# Side-chain replacements in an antibody Fv against ribosomal protein bS6

The starting design was an antibody Fv modelled against the strands and an adjoining loop of small ribosomal subunit protein bS6, from the Microgenomates group. Every structure and outcome here reflects how a prediction model saw the interface, and none comes from a laboratory.

Target sequence: MNYELTLVLRGDATPAKRKSTADFVEKLVKTFKGSIKKTEDWGKVDLAYEVAKNNSGIFLHFVLELDPAGAKALGEKIRMEEGIIRHLMVRKEKSASA

Starting design: VH: QVQLVQSGAEVKKPGASVKVSCKASGYTSTFTIDHWVRQAPGQGLEWMGEILPLYGIPNYNEKFKSRVTMTRDTSTSTVYMELSSLRSEDTAVYYCARQSSPDSGLLWGQGTTVTVSS VL: DIQMTQSPSSLSASVGDRVTITCRASQGIGTKLAWYQQKPGKAPKLLIYSASTLQTGVPSRFSGSGSGTDFTFTISSLQPEDIATYYCQQYQPNGSTFGQGTKLEIK

Predicted complex (target, then binder):
């Protein structure tokens, strides 16, 4: 199954924290027998209104292949992680054709 | 490939508001940054702001912040830009443009001409 | 706010000429810079992103270089269909700005 995961980190997250968060996701995906198709660091985006008391956020985006049980387990682990203030997991039914 | 299709041309009087729509069709990334850019006749490109359609969170150019509202409707894959208190200087072509990855440039809609005249 | 200063504002050249346009950012933007071509009555078209990466389907006579604050766009051999206005754009995550444009004409 194809999933897209978007994470929002605190706007003051360092480049090192952004990398370690991506590594954390990669390790979990492997543990849950999935694969990462793409990892994107969108950087810091200012927000017109606050999200969890933050006026900016670091946005990371992942394209994953994972079974539904693995996707649920990944979401539970992410929810427990300090520094990740929001996440969204979206199931994609098929890849875009060329 | 994603395509961005904008609503049709508008003619408005000073003091009115205009709401331009931009619908994405085809495959698109779940996370994008969608921009609004305008171009007055004979002038360059002016960035008005952006929205994160997944979250509905905008970020506005300070010049327009008091008059612009950017929103989205996830069910129709559509983003909107509304500009209020229109002046003749707001006569322009308004573009939506989508950034689909952090390293990519923009894919542009066809533009929407807004004419503000009495 | 990051200001983009583009030069020249207009340029006249002959078919076959090498054309160079520059763009300067008011502060460092790494390689988060794109170049667009706009023909009259049309939306801008992406030519180059990440300062130097050619967009798919764009002819190889177009190129870009630079990082930090100083960027260069080059057409190695001008063709008649290259008549347009060219814009640079910085796209750091926190808002975007465009250069004021360079109108390119054929002599």
């Amino acid at each position: 199954m194809n999933y897209e995961l978007t994470l929002v980190l605190r706007g003051d997250a360092t480049p090192a924290k952004r990398k370690s968060t991506a590594d954390f996701v990669e390790k979990l995906v492997k543990t849950f027998k999935g694969s990462i198709k793409k990892t994107e660091d969108w950087g810091k985006v200012d927000l017109a209104y606050e999200v969890a008391k933050n006026n900016s956020g670091i946005f990371l985006h992942f394209v994953l292949e994972l079974d539904p049980a693995g996707a649920k387990a990944l979401g539970e682990k992410i929810r427990m992680e300090e520094g990740i203030i929001r996440h969204l997991m979206v199931r994609k039914e098929k890849s875009a054709s060329a | 490939q994603v395509q961005l299709v904008q609503s049709g041309a508008e003619v408005k009087k000073p003091g009115a508001s205009v709401k331009v729509s931009c619908k994405a069709s085809g495959y698109t990334s779940t996370f994008t940054i969608d921009h609004w850019v305008r171009q007055a006749p004979g002038q360059g490109l002016e960035w008005m702001g952006e929205i994160l359609p997944l979250y509905g969170i905008p970020n506005y150019n300070e010049k327009f912040k008091s008059r612009v509202t950017m929103t989205r409707d996830t069910s129709t894959s559509t983003v909107y830009m509304e500009l209020s208190s229109l002046r003749s200087e707001d006569t322009a072509v308004y573009y939506c443009a989508r950034q689909s990855s952090p390293d990519s440039g923009l894919l542009w809609g066809q533009g929407t001409t807004v004419t503000v005249s009495s | 706010d990051i200001q983009m200063t583009q030069s020249p504002s207009s340029l006249s050249a002959s078919v076959g000429d090498r054309v160079t346009i520059t763009c300067r950012a008011s502060q460092g933007i790494g390689t988060k810079l794109a170049w667009y071509q706009q023909k009259p009555g049309k939306a801008p078209k992406l030519l180059i992103y990440s300062a130097s990466t050619l967009q798919t389907g764009v002819p190889s006579r177009f190129s870009g270089s630079g990082s930090g604050t100083d960027f260069t766009f080059t057409i190695s051999s001008l063709q008649p269909e290259d008549i347009a206005t060219y814009y640079c754009q910085q796209y750091q995550p926190n808002g975007s700005t465009f250069g004021q444009g360079t109108k390119l004409e054929i002599k």

Numbering runs sequentially along each chain and follows no antibody scheme.

VH supplied most of the interface. Its Phe31, Ile33, Gln99 and Pro102 gathered around target Trp42, while its Tyr27 and Thr30 hydrogen-bonded to target Glu4. VH Leu52, Leu54 and Tyr55 covered a largely nonpolar patch that included target Val8, Val45, Phe59 and Leu88. VL contributed Pro93, against target Gly43, and Asn94, hydrogen-bonded to target Asp46. Each mutant was made from the running best and compared with it.

## VH S100E

VH Ser100, in CDR-H3, only grazed target Glu40 and Trp42. With glutamate there, predicted binding was improved, and this mutant became the running best. The new side chain stayed just as peripheral. Elsewhere, VL Asn94 exchanged its hydrogen bond to the target Asp46 side chain for one to the target Lys44 backbone. These contacts do not readily explain the gain.

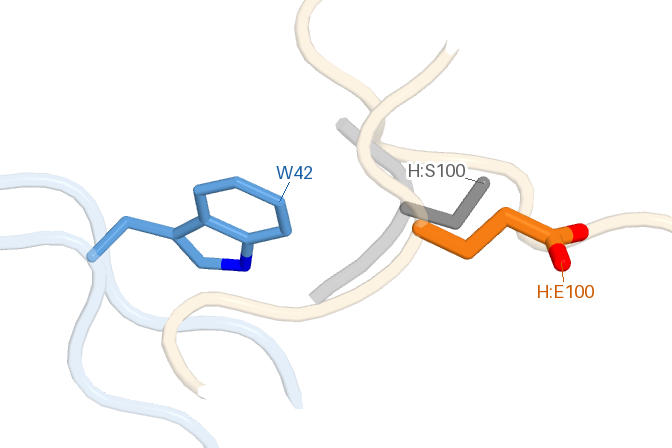
VH S100E near target Trp42, with the old side chain gray, the new one orange and the target residue blue. Here and below, any dashes link polar atoms that lie close in one sampled model; the text goes by what most predictions agree on, which may be fewer bonds.

## VH T30F

VH Thr30, in CDR-H1, hydrogen-bonded to target Glu4 through both backbone and side chain and leaned on target Val90. The phenylalanine mutant was far less likely to bind, by the model, and was dropped. It could not be placed reliably. Phenylalanine lacks the hydroxyl, and its ring was probably too bulky for this site.

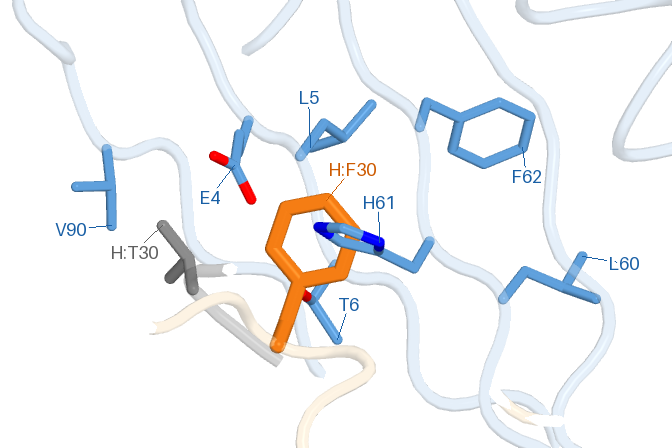
VH T30F laid onto the earlier pose, with target residues including Glu4, His61 and Val90.

## VL N94M

VL Asn94, in CDR-L3, hydrogen-bonded to the backbone of target Lys44 and Asp46 and rested against target Val45. Methionine made the modelled interaction weaker, so asparagine stayed. The new residue found no lasting contact with the target. Exposed backbone favors a polar partner, and a thioether is presumably a poor substitute for an amide.

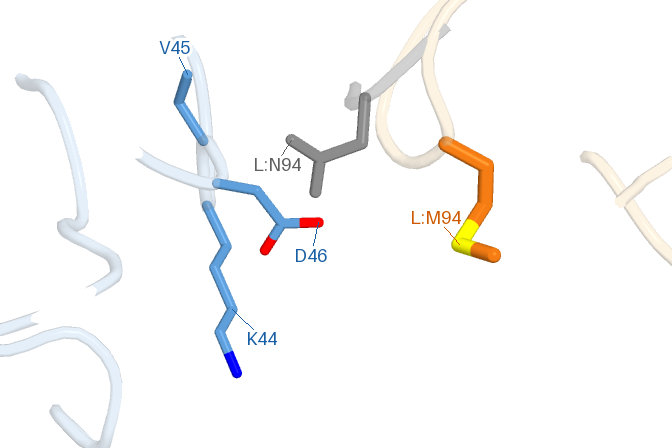
VL N94M beside target Lys44, Val45 and Asp46.

## VH P58T

VH Pro58, in CDR-H2, lay against target Ala48. With threonine, predicted binding was essentially unchanged, and the running best kept proline. Threonine made no consistent target contact, which suggests that the proline ring's contact with this loop contributed little.

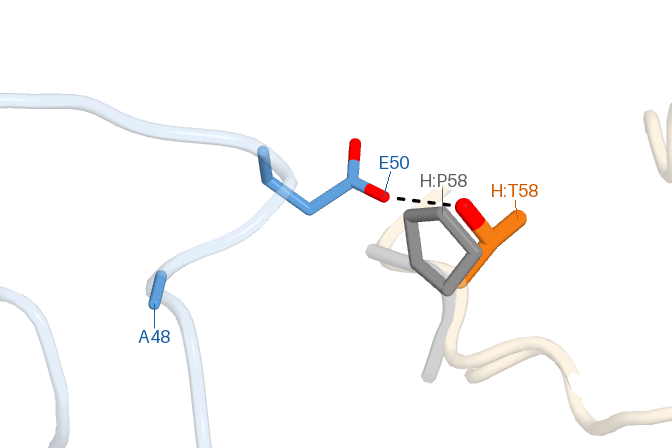
VH P58T near target Ala48 and Glu50.

## VH I33M

VH Ile33, in CDR-H1, pressed against target Trp42. Methionine was predicted to destabilize the complex greatly and was not kept. No dependable binding arrangement emerged. Both residues are hydrophobic, so the likely issue was shape: a long, flexible chain had replaced a compact, branched one.

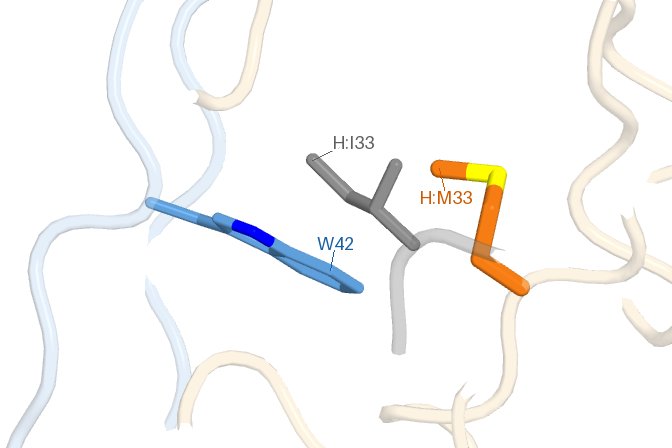
VH I33M next to target Trp42.

## VH S101N

VH Ser101, in CDR-H3, made only glancing contact with target Glu40 and Trp42. Asparagine sharply reduced predicted binding, and serine remained. The model gave no trustworthy placement. Such faint original contacts do not explain the loss, although the loop may have had room only for a small residue.

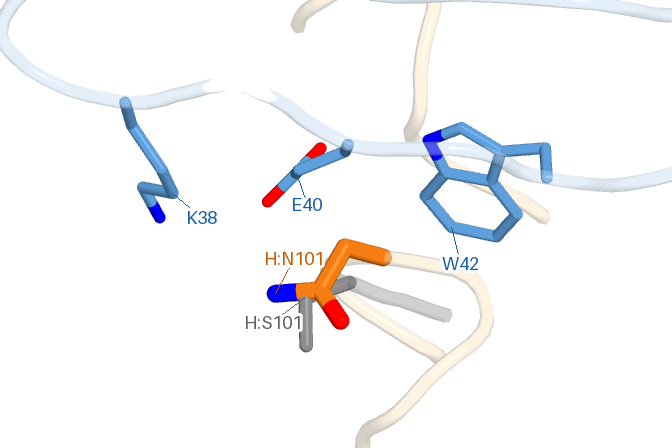
VH S101N laid onto the earlier pose, near target Lys38, Glu40 and Trp42.

## VH I33L

This replacement exchanged VH Ile33, the neighbor of target Trp42, for its isomer leucine. The modelled interaction became much weaker, and isoleucine was retained. The mutant's position on the target was uncertain. Leucine and methionine both lack isoleucine's branch at the beta carbon, which may have supported the fit against the indole or the local backbone shape.

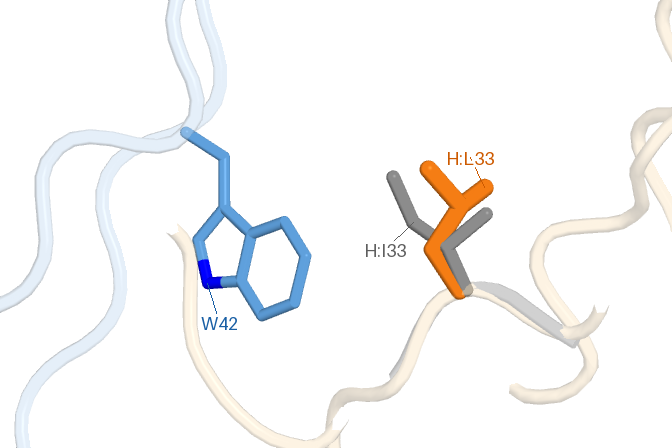
VH I33L next to target Trp42.

## VH S101H

Histidine took the place of VH Ser101, at the fringe of target Glu40 and Trp42. By the model, this mutant was much less likely to bind, and it was set aside. Its contacts could not be assigned with confidence. Like asparagine, histidine is larger than serine, consistent with limited space here.

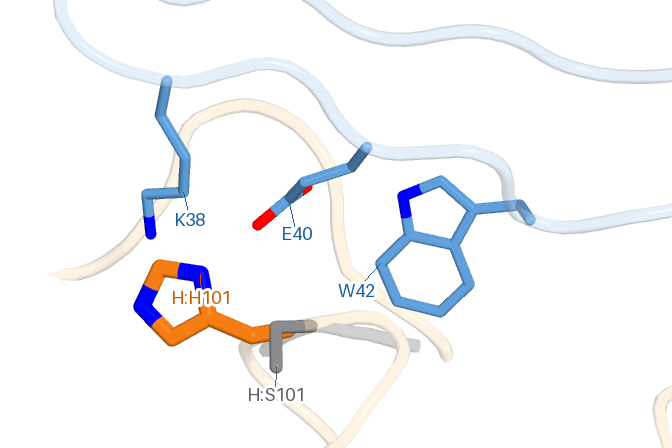
VH S101H laid onto the earlier pose, near target Lys38, Glu40 and Trp42.

## VH E100M

VH Glu100, which just brushed target Glu40 and Trp42, became methionine. Predicted binding was greatly reduced, so glutamate was carried forward. The model settled on no convincing complex. Glutamate outperformed both serine and the similarly long methionine, hinting that its charge mattered, perhaps indirectly through the loop's conformation.

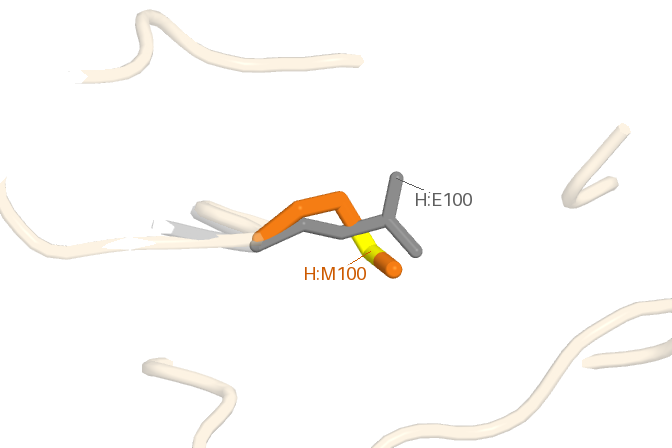
VH E100M laid onto the earlier pose, with no target residue close enough to draw.

## VH S29T

VH Ser29, in CDR-H1, lightly touched target Glu4, His61 and Lys92. Threonine was predicted to destabilize the complex severely and was discarded. No reliable pose resulted, and the old contacts offer little explanation. Since the hydroxyl was preserved, the added methyl may have crowded or reshaped the loop.

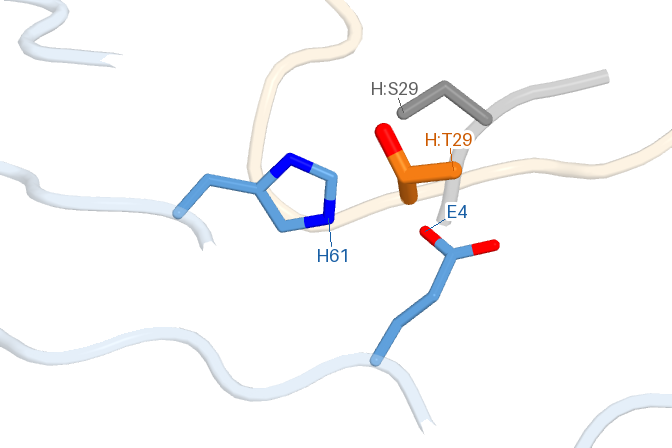
VH S29T laid onto the earlier pose, near target Glu4 and His61.

## VL N94K

Lysine replaced VL Asn94, the hydrogen-bond partner of the target backbone at Lys44 and Asp46. The modelled interaction grew far weaker, and asparagine again stayed. The mutant could not be positioned with confidence. A salt bridge to target Asp46 might have seemed plausible, but both replacements here suggest that a short amide suited this backbone better than a long chain.

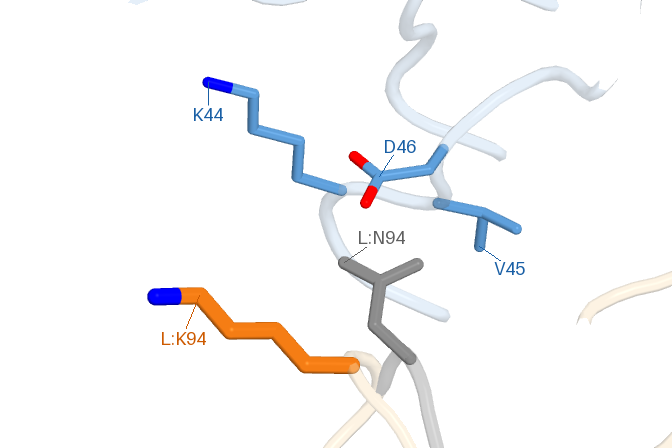
VL N94K laid onto the earlier pose, beside target Lys44, Val45 and Asp46.

## VH T32W

VH Thr32, in CDR-H1, had only marginal contact with target Trp42. With tryptophan, predicted binding fell steeply, leaving the running best as it was. The model found no clear way to seat the Fv. The large ring may have disturbed VH Phe31 and Ile33, the contact residues on either side.

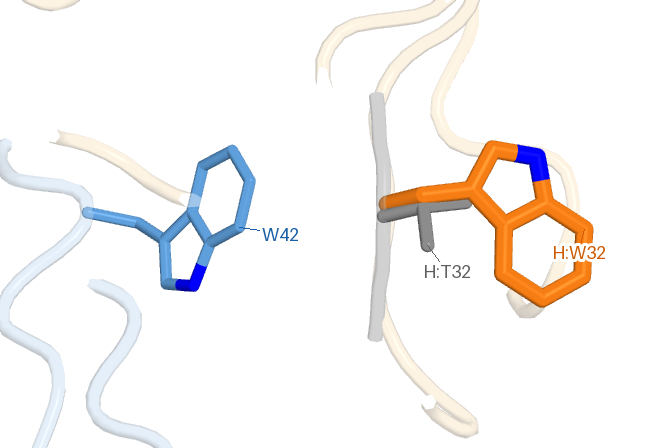
VH T32W near target Trp42.

## VH F31N

VH Phe31 nestled among target Thr6, Trp42, Phe59 and His61. Asparagine left the Fv far less likely to bind, by the model, and was not adopted. No well-defined complex was obtained. A small polar amide probably could not replace the broad ring in this aromatic cluster.

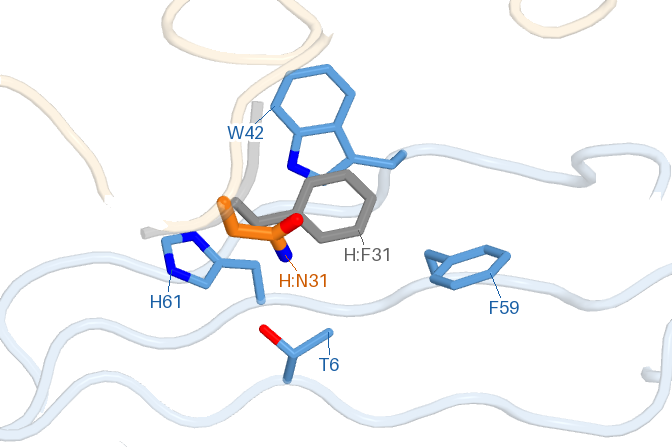
VH F31N laid onto the earlier pose, among target Thr6, Trp42, Phe59 and His61.

## VH Y55F

In the running best, VH Tyr55 of CDR-H2 sat against target Thr6, Val8 and Phe59. Phenylalanine was predicted to stabilize the complex, and this mutant became the running best. The ring kept those contacts and also reached target Arg86 and Leu88, as tyrosine had in the starting design. Meanwhile, VL Asn94 lost its bond to the target Lys44 backbone and its contact with target Val45. Removing the hydroxyl probably let the ring settle into this mostly nonpolar patch without the cost of burying a polar group.

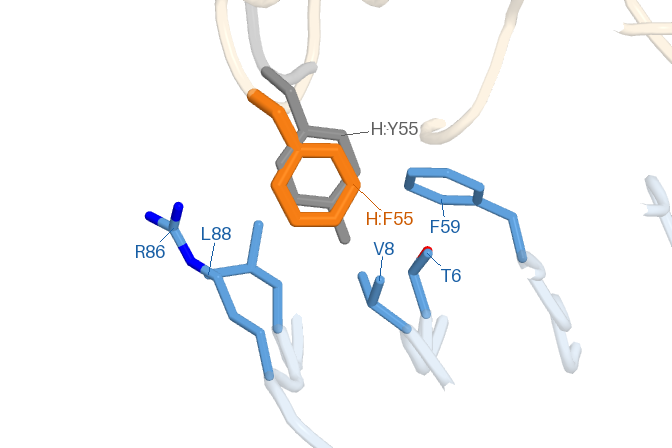
VH Y55F among target Thr6, Val8, Phe59, Arg86 and Leu88.

## VH G56A

VH Gly56, in CDR-H2, scarcely met target Tyr49. Alanine made the modelled interaction much weaker, so glycine was kept. The new residue only skimmed the target from Val45 to Ala48. VH Pro58 lost a backbone hydrogen bond to target Ala48 and its contact with target Tyr49, although VH Tyr27 gained a hydrogen bond to target Glu4. Glycine may have allowed a turn or close approach that alanine could not.

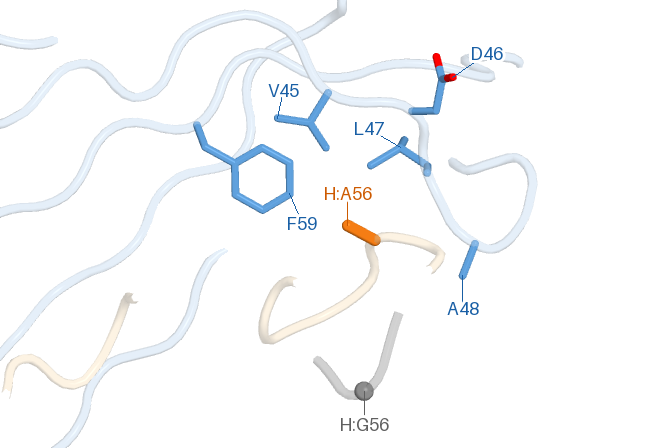
VH G56A, with the old binder laid onto the new pose, near target Val45, Asp46, Leu47, Ala48 and Phe59.

## The final design and what the target favors

The overall best carried VH S100E and VH Y55F. By the model, it was far more likely to bind than the starting design, although its interface was predicted with only moderate confidence.

Final design: VH: QVQLVQSGAEVKKPGASVKVSCKASGYTSTFTIDHWVRQAPGQGLEWMGEILPLFGIPNYNEKFKSRVTMTRDTSTSTVYMELSSLRSEDTAVYYCARQESPDSGLLWGQGTTVTVSS VL: DIQMTQSPSSLSASVGDRVTITCRASQGIGTKLAWYQQKPGKAPKLLIYSASTLQTGVPSRFSGSGSGTDFTFTISSLQPEDIATYYCQQYQPNGSTFGQGTKLEIK

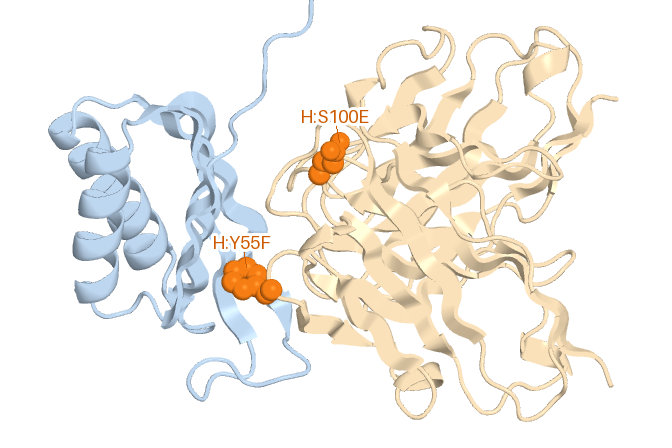
The final complex, with the target pale blue, the binder pale orange and the side chains of VH S100E and Y55F as orange spheres.

The predictions favor hydrophobic coverage of the target's strands: an aromatic ring at VH 31, isoleucine at VH 33 against target Trp42, and phenylalanine over tyrosine at VH 55. VH Leu52, Leu54, Ile57, Gln99 and Pro102 extended the modelled contact surface but were never varied. Short polar side chains are favored at VH Thr30, facing target Glu4, and VL Asn94, facing target Asp46. Glutamate is preferred at VH 100 despite little direct contact, while VH 58 tolerated threonine.

The predictions argue against removing those hydrogen-bonding groups, reshaping VH Ile33, or enlarging VH Ser29, Thr32, Gly56 or Ser101. At VH 29 and 56, which hardly touched the target, a single added methyl was enough to reduce predicted binding greatly.